# Editing a nanobody against a fish CC chemokine

The starting design is a 124-residue nanobody (VHH) set against the strands and loops of chemokine (C-C motif) ligand 33, duplicate 3 precursor, from Cypriniformes. Every structure here is predicted, and every binding outcome is inferred from those structures rather than measured.

Target sequence: MRASSVFLLLGLTVLMAWTSEAQPAIPEPCCFNFIDFPIPANKVVSAVRTVSRCAVKGIVVTTPRTQFCVKPDEDWIKPIMEKQQ

Starting nanobody: ELQLVESGGGLVQAGGSLTVSCAASGRTFSSYYMGWSRQAPGKERELVAGITTSGRTVYADSVKGRFTISRDNAKNTLYLQMNSLKPEDTAMYYCAAWRDSRGGVVLVNGDAYWGQGTQVTVSG

This is the structural model for those sequences.
């Protein structure tokens, strides 16, 4: 505790810890196009609304194989979103 | 490999118009989804317009009706026509390209090609 605390407060490691780990480059999904078919609920790993930095609102549905963009007003997605939230 | 270079930025009066362009060099421009993002000082970068390989377009609500994205696959060029410009449109505008994949999903901070940006400043 004592030696490691002093080391963290004095060294270049404090600068490196603040710069690299505080700002992860997380890929953020956005939607350019939407599917027109339903995905079976048992294939949905996750369903997450797009963030405001995306141009349009959508739901990104993750399956074991790939991701799909779904319009938020589709009837089949609503029960899936209710379970996820 | 795809390289992107933006041009056409500048200073313009509020209410004015400006077209920015993005010249692509490399392979298969036509197989990429393309888009324009912008970043104002102190704000996060946002995607304002996108266009698919088939020409379908998406626009952020803040620019819809004022901005038009288009692509010319023969010239490997992406365009953004900006009309009725407002001071809040002031930003660095970045051209981006993503591979056409995955059910219409793009990973904005992920696997993409980006240009260096062109500054658009709207005064008045």
């Amino acid at each position: 505790m004592r030696a490691s605390s002093v080391f963290l407060l004095l060294g270049l490691t404090v600068l490196m810890a603040w710069t690299s780990e505080a700002q992860p480059a997380i890929p953020e999904p956005c939607c350019f196009n939407f599917i027109d078919f339903p995905i079976p609920a048992n294939k949905v790993v996750s369903a997450v609304r797009t963030v405001s930095r995306c141009a349009v609102k959508g739901i990104v549905v993750t399956t074991p194989r790939t991701q799909f963009c779904v319009k938020p007003d589709e009837d089949w997605i609503k029960p899936i979103m209710e379970k996820q939230q | 490999e795809l390289q992107l270079v933006e041009s056409g930025g500048g200073l313009v009066q509020a209410g004015g118009s400006l077209t920015v362009s993005c010249a692509a060099s490399g392979r298969t421009f036509s197989s990429y989804y393309m888009g324009w993002s912008r970043q104002a000082p102190g704000k996060e970068r946002e995607l304002v317009a996108g266009i698919t390989t088939s020409g379908r377009t998406v626009y952020a609500d803040s620019v819809k009706g004022r901005f038009t994205i288009s692509r010319d696959n023969a010239k490997n060029t992406l365009y953004l026509q900006m009309n009725s410009l407002k001071p809040e449109d002031t930003a660095m505008y970045y051209c981006a390209a993503w591979r056409d994949s995955r059910g219409g999903v793009v990973l904005v901070n992920g696997d993409a090609y980006w240009g260096q940006g062109t500054q658009v400043t709207v005064s008045g």

Residues are numbered sequentially along each chain, not by an antibody scheme. The binder's CDR3 runs alongside the target, with G103, G104, V106 and V108 making backbone hydrogen bonds to target C69, F32, C30 and E28, respectively. Binder Y33, L47, T52, V58, W98 and V106 gather around target F32, while framework E44 forms a salt bridge with target R53.

Each mutant carries one edit to the nanobody and is compared with its parent, the best design so far.

## 1. W98->A

W98 in CDR3 rests against target F32. With alanine in its place, predicted affinity is lower, and no reliable pose emerges. Removing the indole probably strips away part of the hydrophobic wall around that phenyl ring.

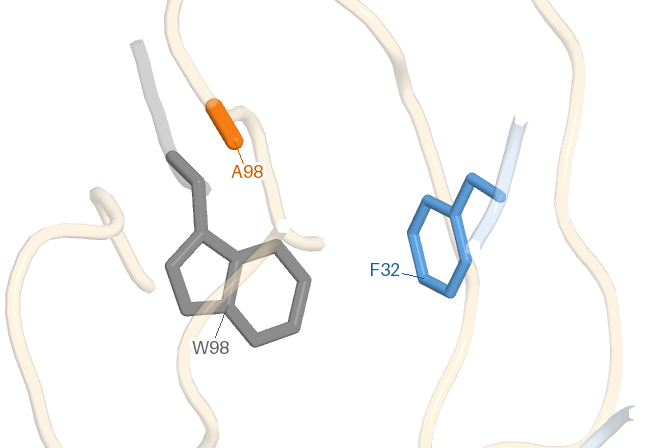
W98->A is shown beside target F32, with the old side chain gray, the new one orange and the target blue. Dashes in these pictures mark polar contacts in a single prediction; the description keeps to bonds found in a majority of the models.

## 2. T52->F

T52 in CDR2 also contacts target F32. Changing it to phenylalanine is predicted to be deleterious. The binder's placement becomes uncertain, perhaps because a second ring crowds a space that suits the compact threonine.

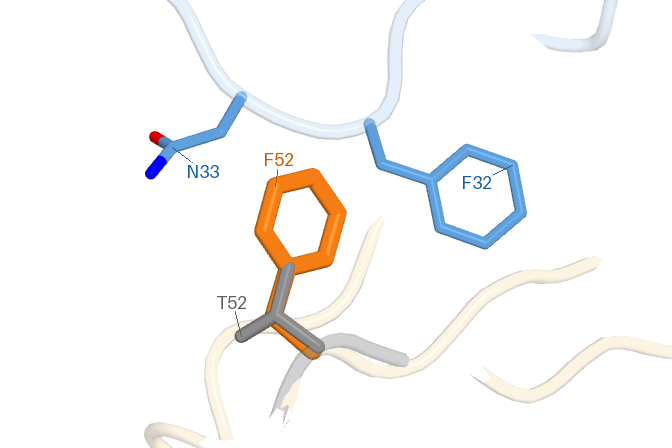
T52->F is laid onto the parent's pose, near target F32 and N33.

## 3. G50->I

G50 in CDR2 only grazes target F32. When it becomes isoleucine, predicted affinity decreases. The complex has no dependable arrangement, and the branched side chain may take up room that the target's ring needs.

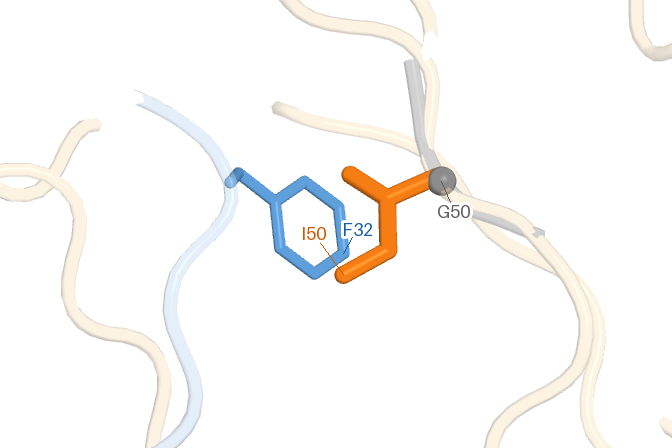
G50->I appears with target F32.

## 4. G50->R

The same glycine at the edge of target F32 now becomes arginine. Predicted affinity is lower, again without a clear pose. Since both a hydrophobic and a charged replacement fare poorly, limited space is the likelier explanation.

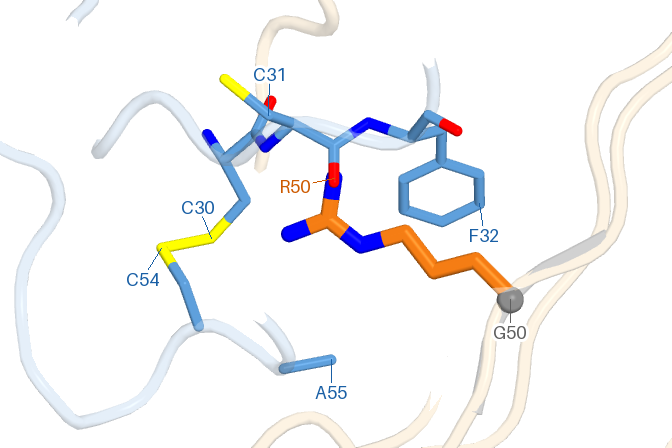
G50->R is overlaid on the parent's pose among target C30, C31, F32, C54 and A55.

## 5. G110->D

G110 in CDR3 lightly brushes target P27. Aspartate here is predicted to be neutral, and the parent is kept. D110 makes no lasting target contact, and binder V106 stops packing against target C30. The position seems peripheral enough to tolerate a charge.

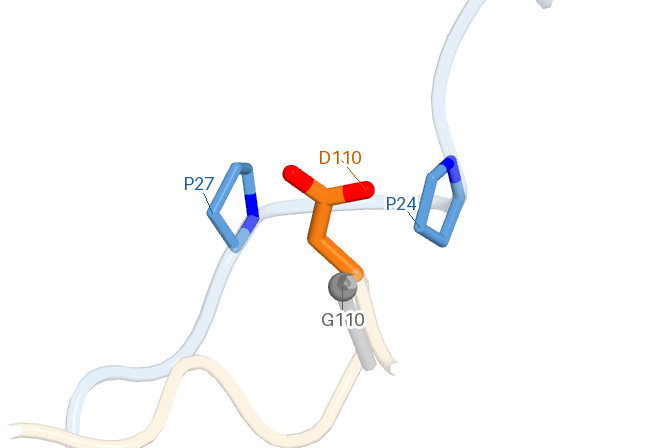
G110->D is drawn with target P24 and P27.

## 6. L107->I

L107 in CDR3 lies against target P27 and P29. With isoleucine, predicted affinity increases, and this mutant becomes the parent.

I107 touches the same prolines, but its neighbors adjust. Binder V108 now packs against target E28, and binder N109 meets target P27 and hydrogen-bonds to the backbone of target I26. Binder V106 gives up its packing against target C30. Branching at the beta carbon favors an extended backbone, which may align this stretch of CDR3 better with the target.

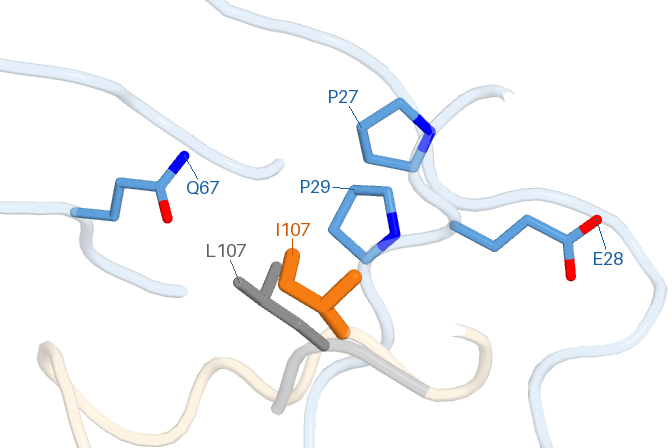
L107->I is shown with target P27, E28, P29 and Q67.

## 7. V105->L

In the new parent, V105 of CDR3 nestles among target P29, V60, Q67, F68 and C69. Lengthening it to leucine makes predicted affinity much lower. No convincing pose remains. Both side chains are hydrophobic, so the site probably selects for valine's size and shape.

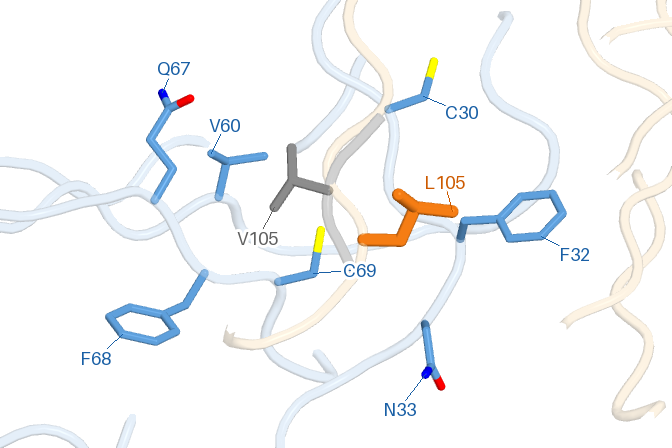
V105->L appears amid target residues including V60, Q67, F68 and C69.

## 8. N109->W

N109 in CDR3 hydrogen-bonds to the backbone of target I26 and E28 and leans on P27 and E28. Tryptophan here is predicted to be deleterious.

The pose shifts, with W109 contacting target E28 and R53 and making a backbone bond to E28. Binder E46 reaches target R53, binder V106 reaches target Q67, and binder I107 gains a backbone bond to target C30. However, binder G104 loses its bond to target F32, and binder V105 leaves target V60 and Q67. The new contacts apparently do not repay the disturbance to the loop.

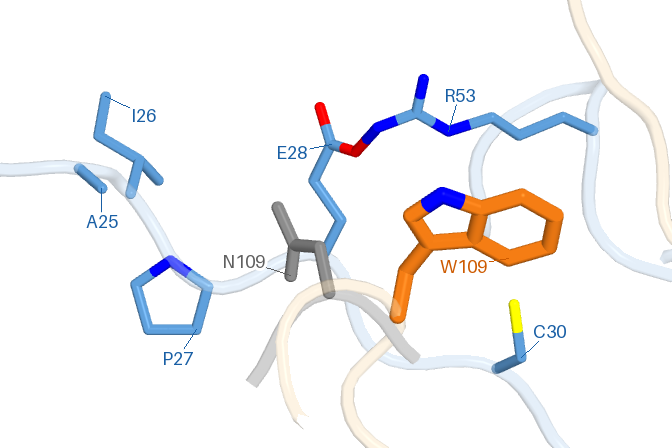
N109->W is drawn with target A25 through E28, C30 and R53.

## 9. V106->G

V106 in CDR3 makes a backbone bond to target C30 and touches target F32. On its replacement by glycine, predicted affinity decreases sharply, and the binder cannot be placed with confidence. Glycine could make the same bond, so lost packing and added flexibility are the likely causes.

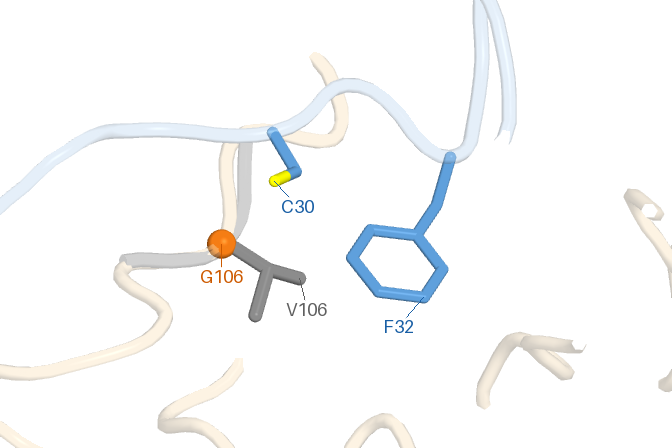
V106->G is shown beside target C30 and F32.

## 10. Y59->R

Y59 in CDR2 has only glancing contact with target A55 and V56. Arginine is predicted to be beneficial, and the edit joins I107 in the parent. R59 touches the same residues just as lightly, so the contacts do not explain the gain.

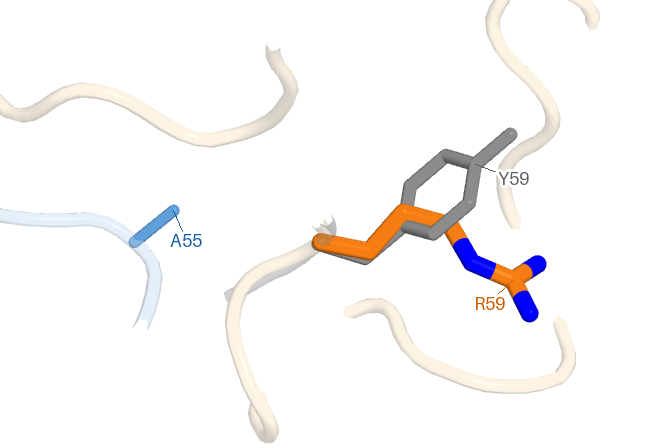
Y59->R appears near target A55.

## 11. G104->A

G104 in CDR3 makes a backbone hydrogen bond to target F32. With alanine, predicted affinity is far lower. A104 keeps that bond and touches target N33, but the bond between binder G103 and target C69 disappears. Adding a side chain may alter the loop's geometry, with a methyl group offering little in return.

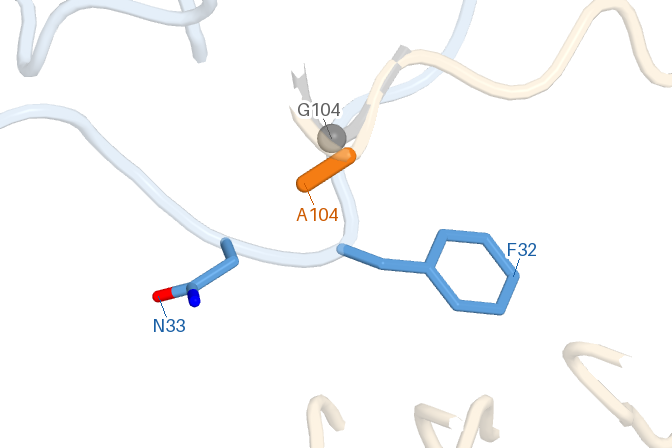
G104->A is drawn with target F32 and N33.

## 12. N109->S

Serine replaces N109, whose contacts span target I26, P27 and E28. Predicted affinity decreases. S109 only skims these residues, suggesting that its shorter side chain cannot reproduce the amide's hydrogen bonds to the target backbone.

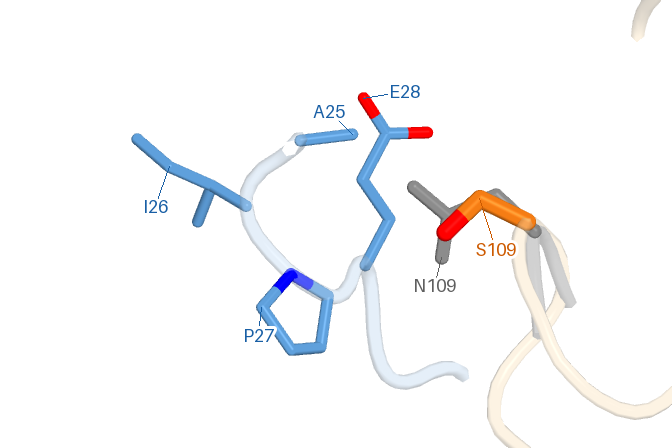
N109->S is shown alongside target A25, I26, P27 and E28.

## 13. R56->G

R56 in CDR2 lies against target N33 and hydrogen-bonds to it. Cutting it back to glycine leaves predicted affinity about unchanged, so the parent stays. G56 has no persistent target contact. The arginine's bond may be worth little because water can satisfy the same polar groups.

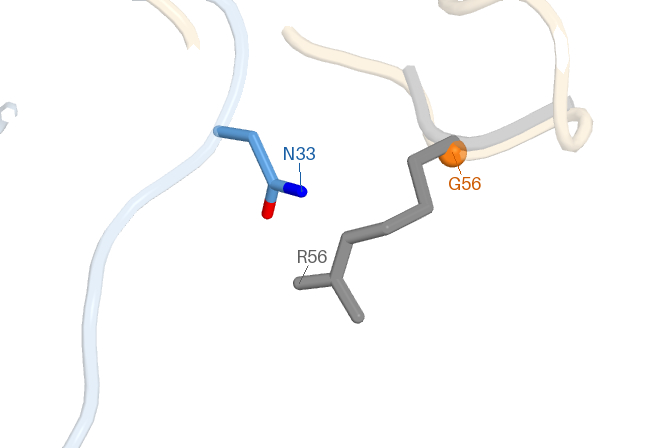
R56->G appears with target N33.

## 14. V105->L

Leucine now replaces V105 in the parent carrying R59, where the valine touches target P29, V60, Q67, F68 and C69. The edit is predicted to be strongly deleterious. As before, there is no trustworthy pose, which supports the idea of a close steric fit.

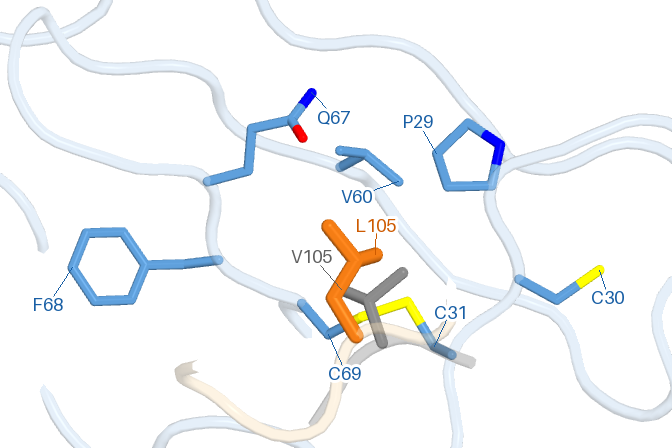
V105->L is drawn among target P29 through C31, V60 and Q67 through C69.

## 15. V105->Y

The same valine, between target P29 and the strand residues V60 and Q67 through C69, becomes tyrosine. Predicted affinity decreases greatly, and the model settles on no clear complex. A site that seems too tight for leucine is unlikely to hold a phenol ring.

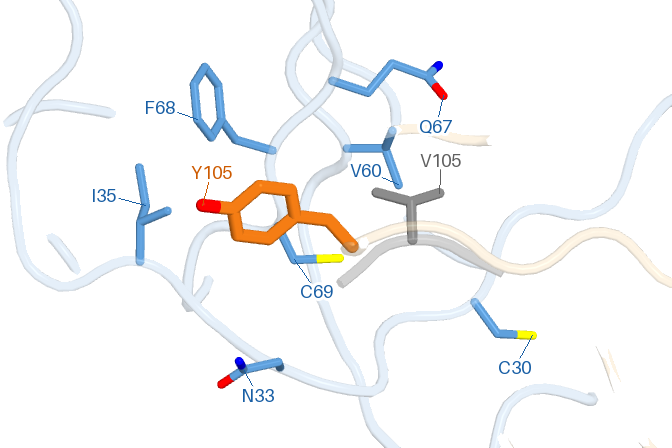
V105->Y is laid onto the parent's pose, with target residues including V60, Q67, F68 and C69.

## 16. V106->L

V106, bonded to the backbone of target C30 and resting on target F32, becomes leucine. Predicted affinity is much lower, and the pose is unresolved. Glycine and leucine both lack valine's beta branch, which may hold the backbone extended while supplying a suitable bulk beside the target's ring.

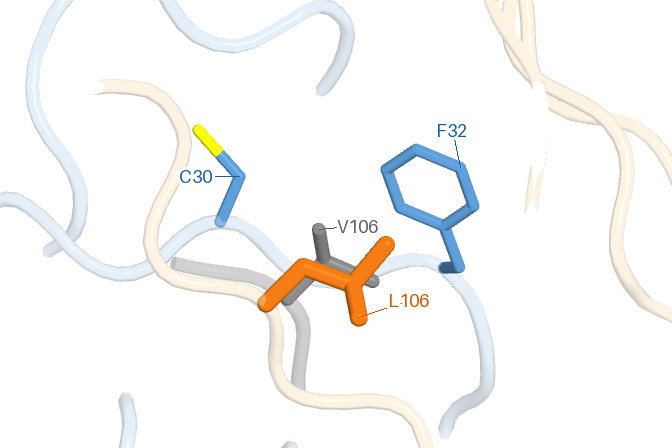
V106->L is shown with target C30 and F32.

## 17. N109->D

Aspartate replaces the similarly shaped N109, which bonds to the backbone of target I26 and E28. This edit is predicted to be strongly deleterious.

D109 trades those contacts for a salt bridge with target R53, and binder V108 no longer packs against target E28. A carboxylate cannot donate hydrogen bonds as the amide does, and it may also be repelled by that glutamate.

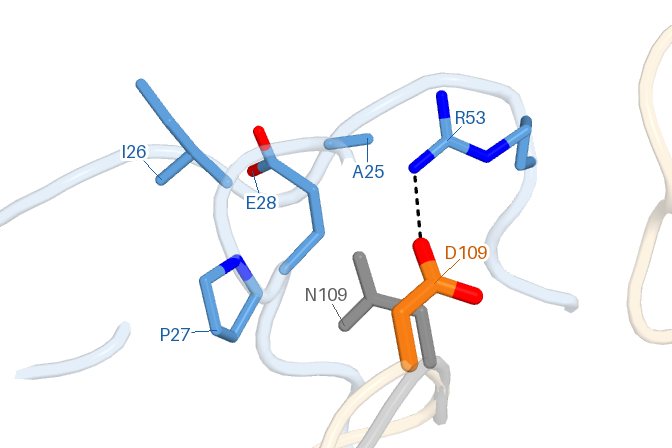
N109->D appears with target A25 through E28 and R53.

## 18. G104->R

G104, the backbone partner of target F32, becomes arginine. Predicted affinity decreases steeply, with no well-defined pose. The loop may again pay for losing glycine, while a flexible, charged side chain is poorly suited to the largely nonpolar surface nearby.

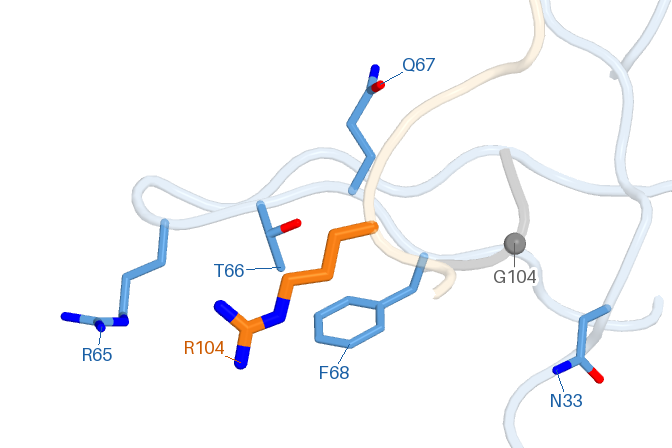
G104->R is overlaid on the parent's pose, near target N33 and R65 through F68.

## 19. G104->W

Tryptophan takes the place of G104, whose contact is its backbone bond to target F32. Predicted affinity is higher, and the edit is kept.

W104 retains the bond and spreads over target N33, F34, I35, F68 and C69, while binder E46 gains contact with target R53. Binder V105 loses touch with target V60 and, as with alanine, binder G103 loses its bond to target C69. The broad indole plausibly buries enough surface to cover a cost that alanine and arginine cannot.

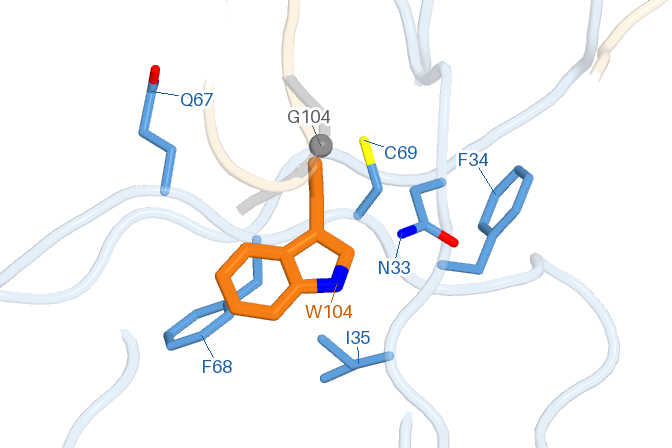
G104->W is shown with target N33, F34, I35, Q67, F68 and C69.

## The final design and what the target favors

The best design carries L107->I, Y59->R and G104->W. Its predicted affinity is much higher than that of the starting design, although its interface is modelled with only moderate confidence.

Final nanobody: ELQLVESGGGLVQAGGSLTVSCAASGRTFSSYYMGWSRQAPGKERELVAGITTSGRTVRADSVKGRFTISRDNAKNTLYLQMNSLKPEDTAMYYCAAWRDSRGWVVIVNGDAYWGQGTQVTVSG

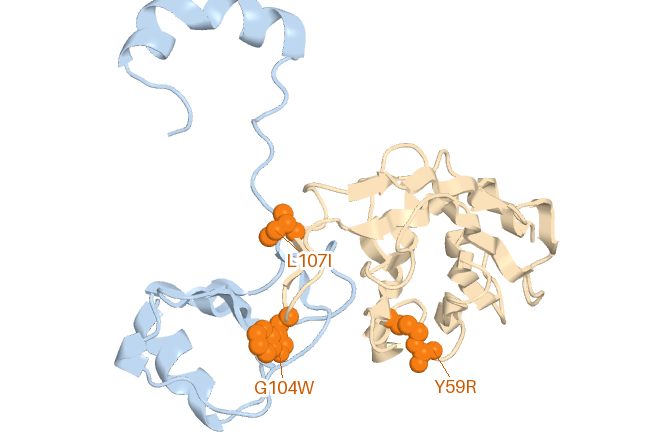
The whole final complex has the target in pale blue and the binder in pale orange, with the side chains that differ from the start as orange spheres.

The predictions favor a CDR3 that pairs its backbone with target E28, C30 and F32 and carries beta-branched side chains: valine at binder positions 105 and 106, and isoleucine at 107. On either side, they favor tryptophan at 104, covering target F34, I35 and F68, and asparagine at 109, bonding to the target backbone. Around target F32, they prefer the binder's large W98, compact T52 and minimal G50. Arginine is favored at binder position 59 for unclear reasons, while 56 and 110 each tolerate the one edit tried.

The edits to avoid, by these predictions, add bulk at binder positions 50, 52, 105 or 106, strip the side chain from 98 or 106, put alanine or arginine at 104, or give up the amide at 109, even in exchange for a salt bridge.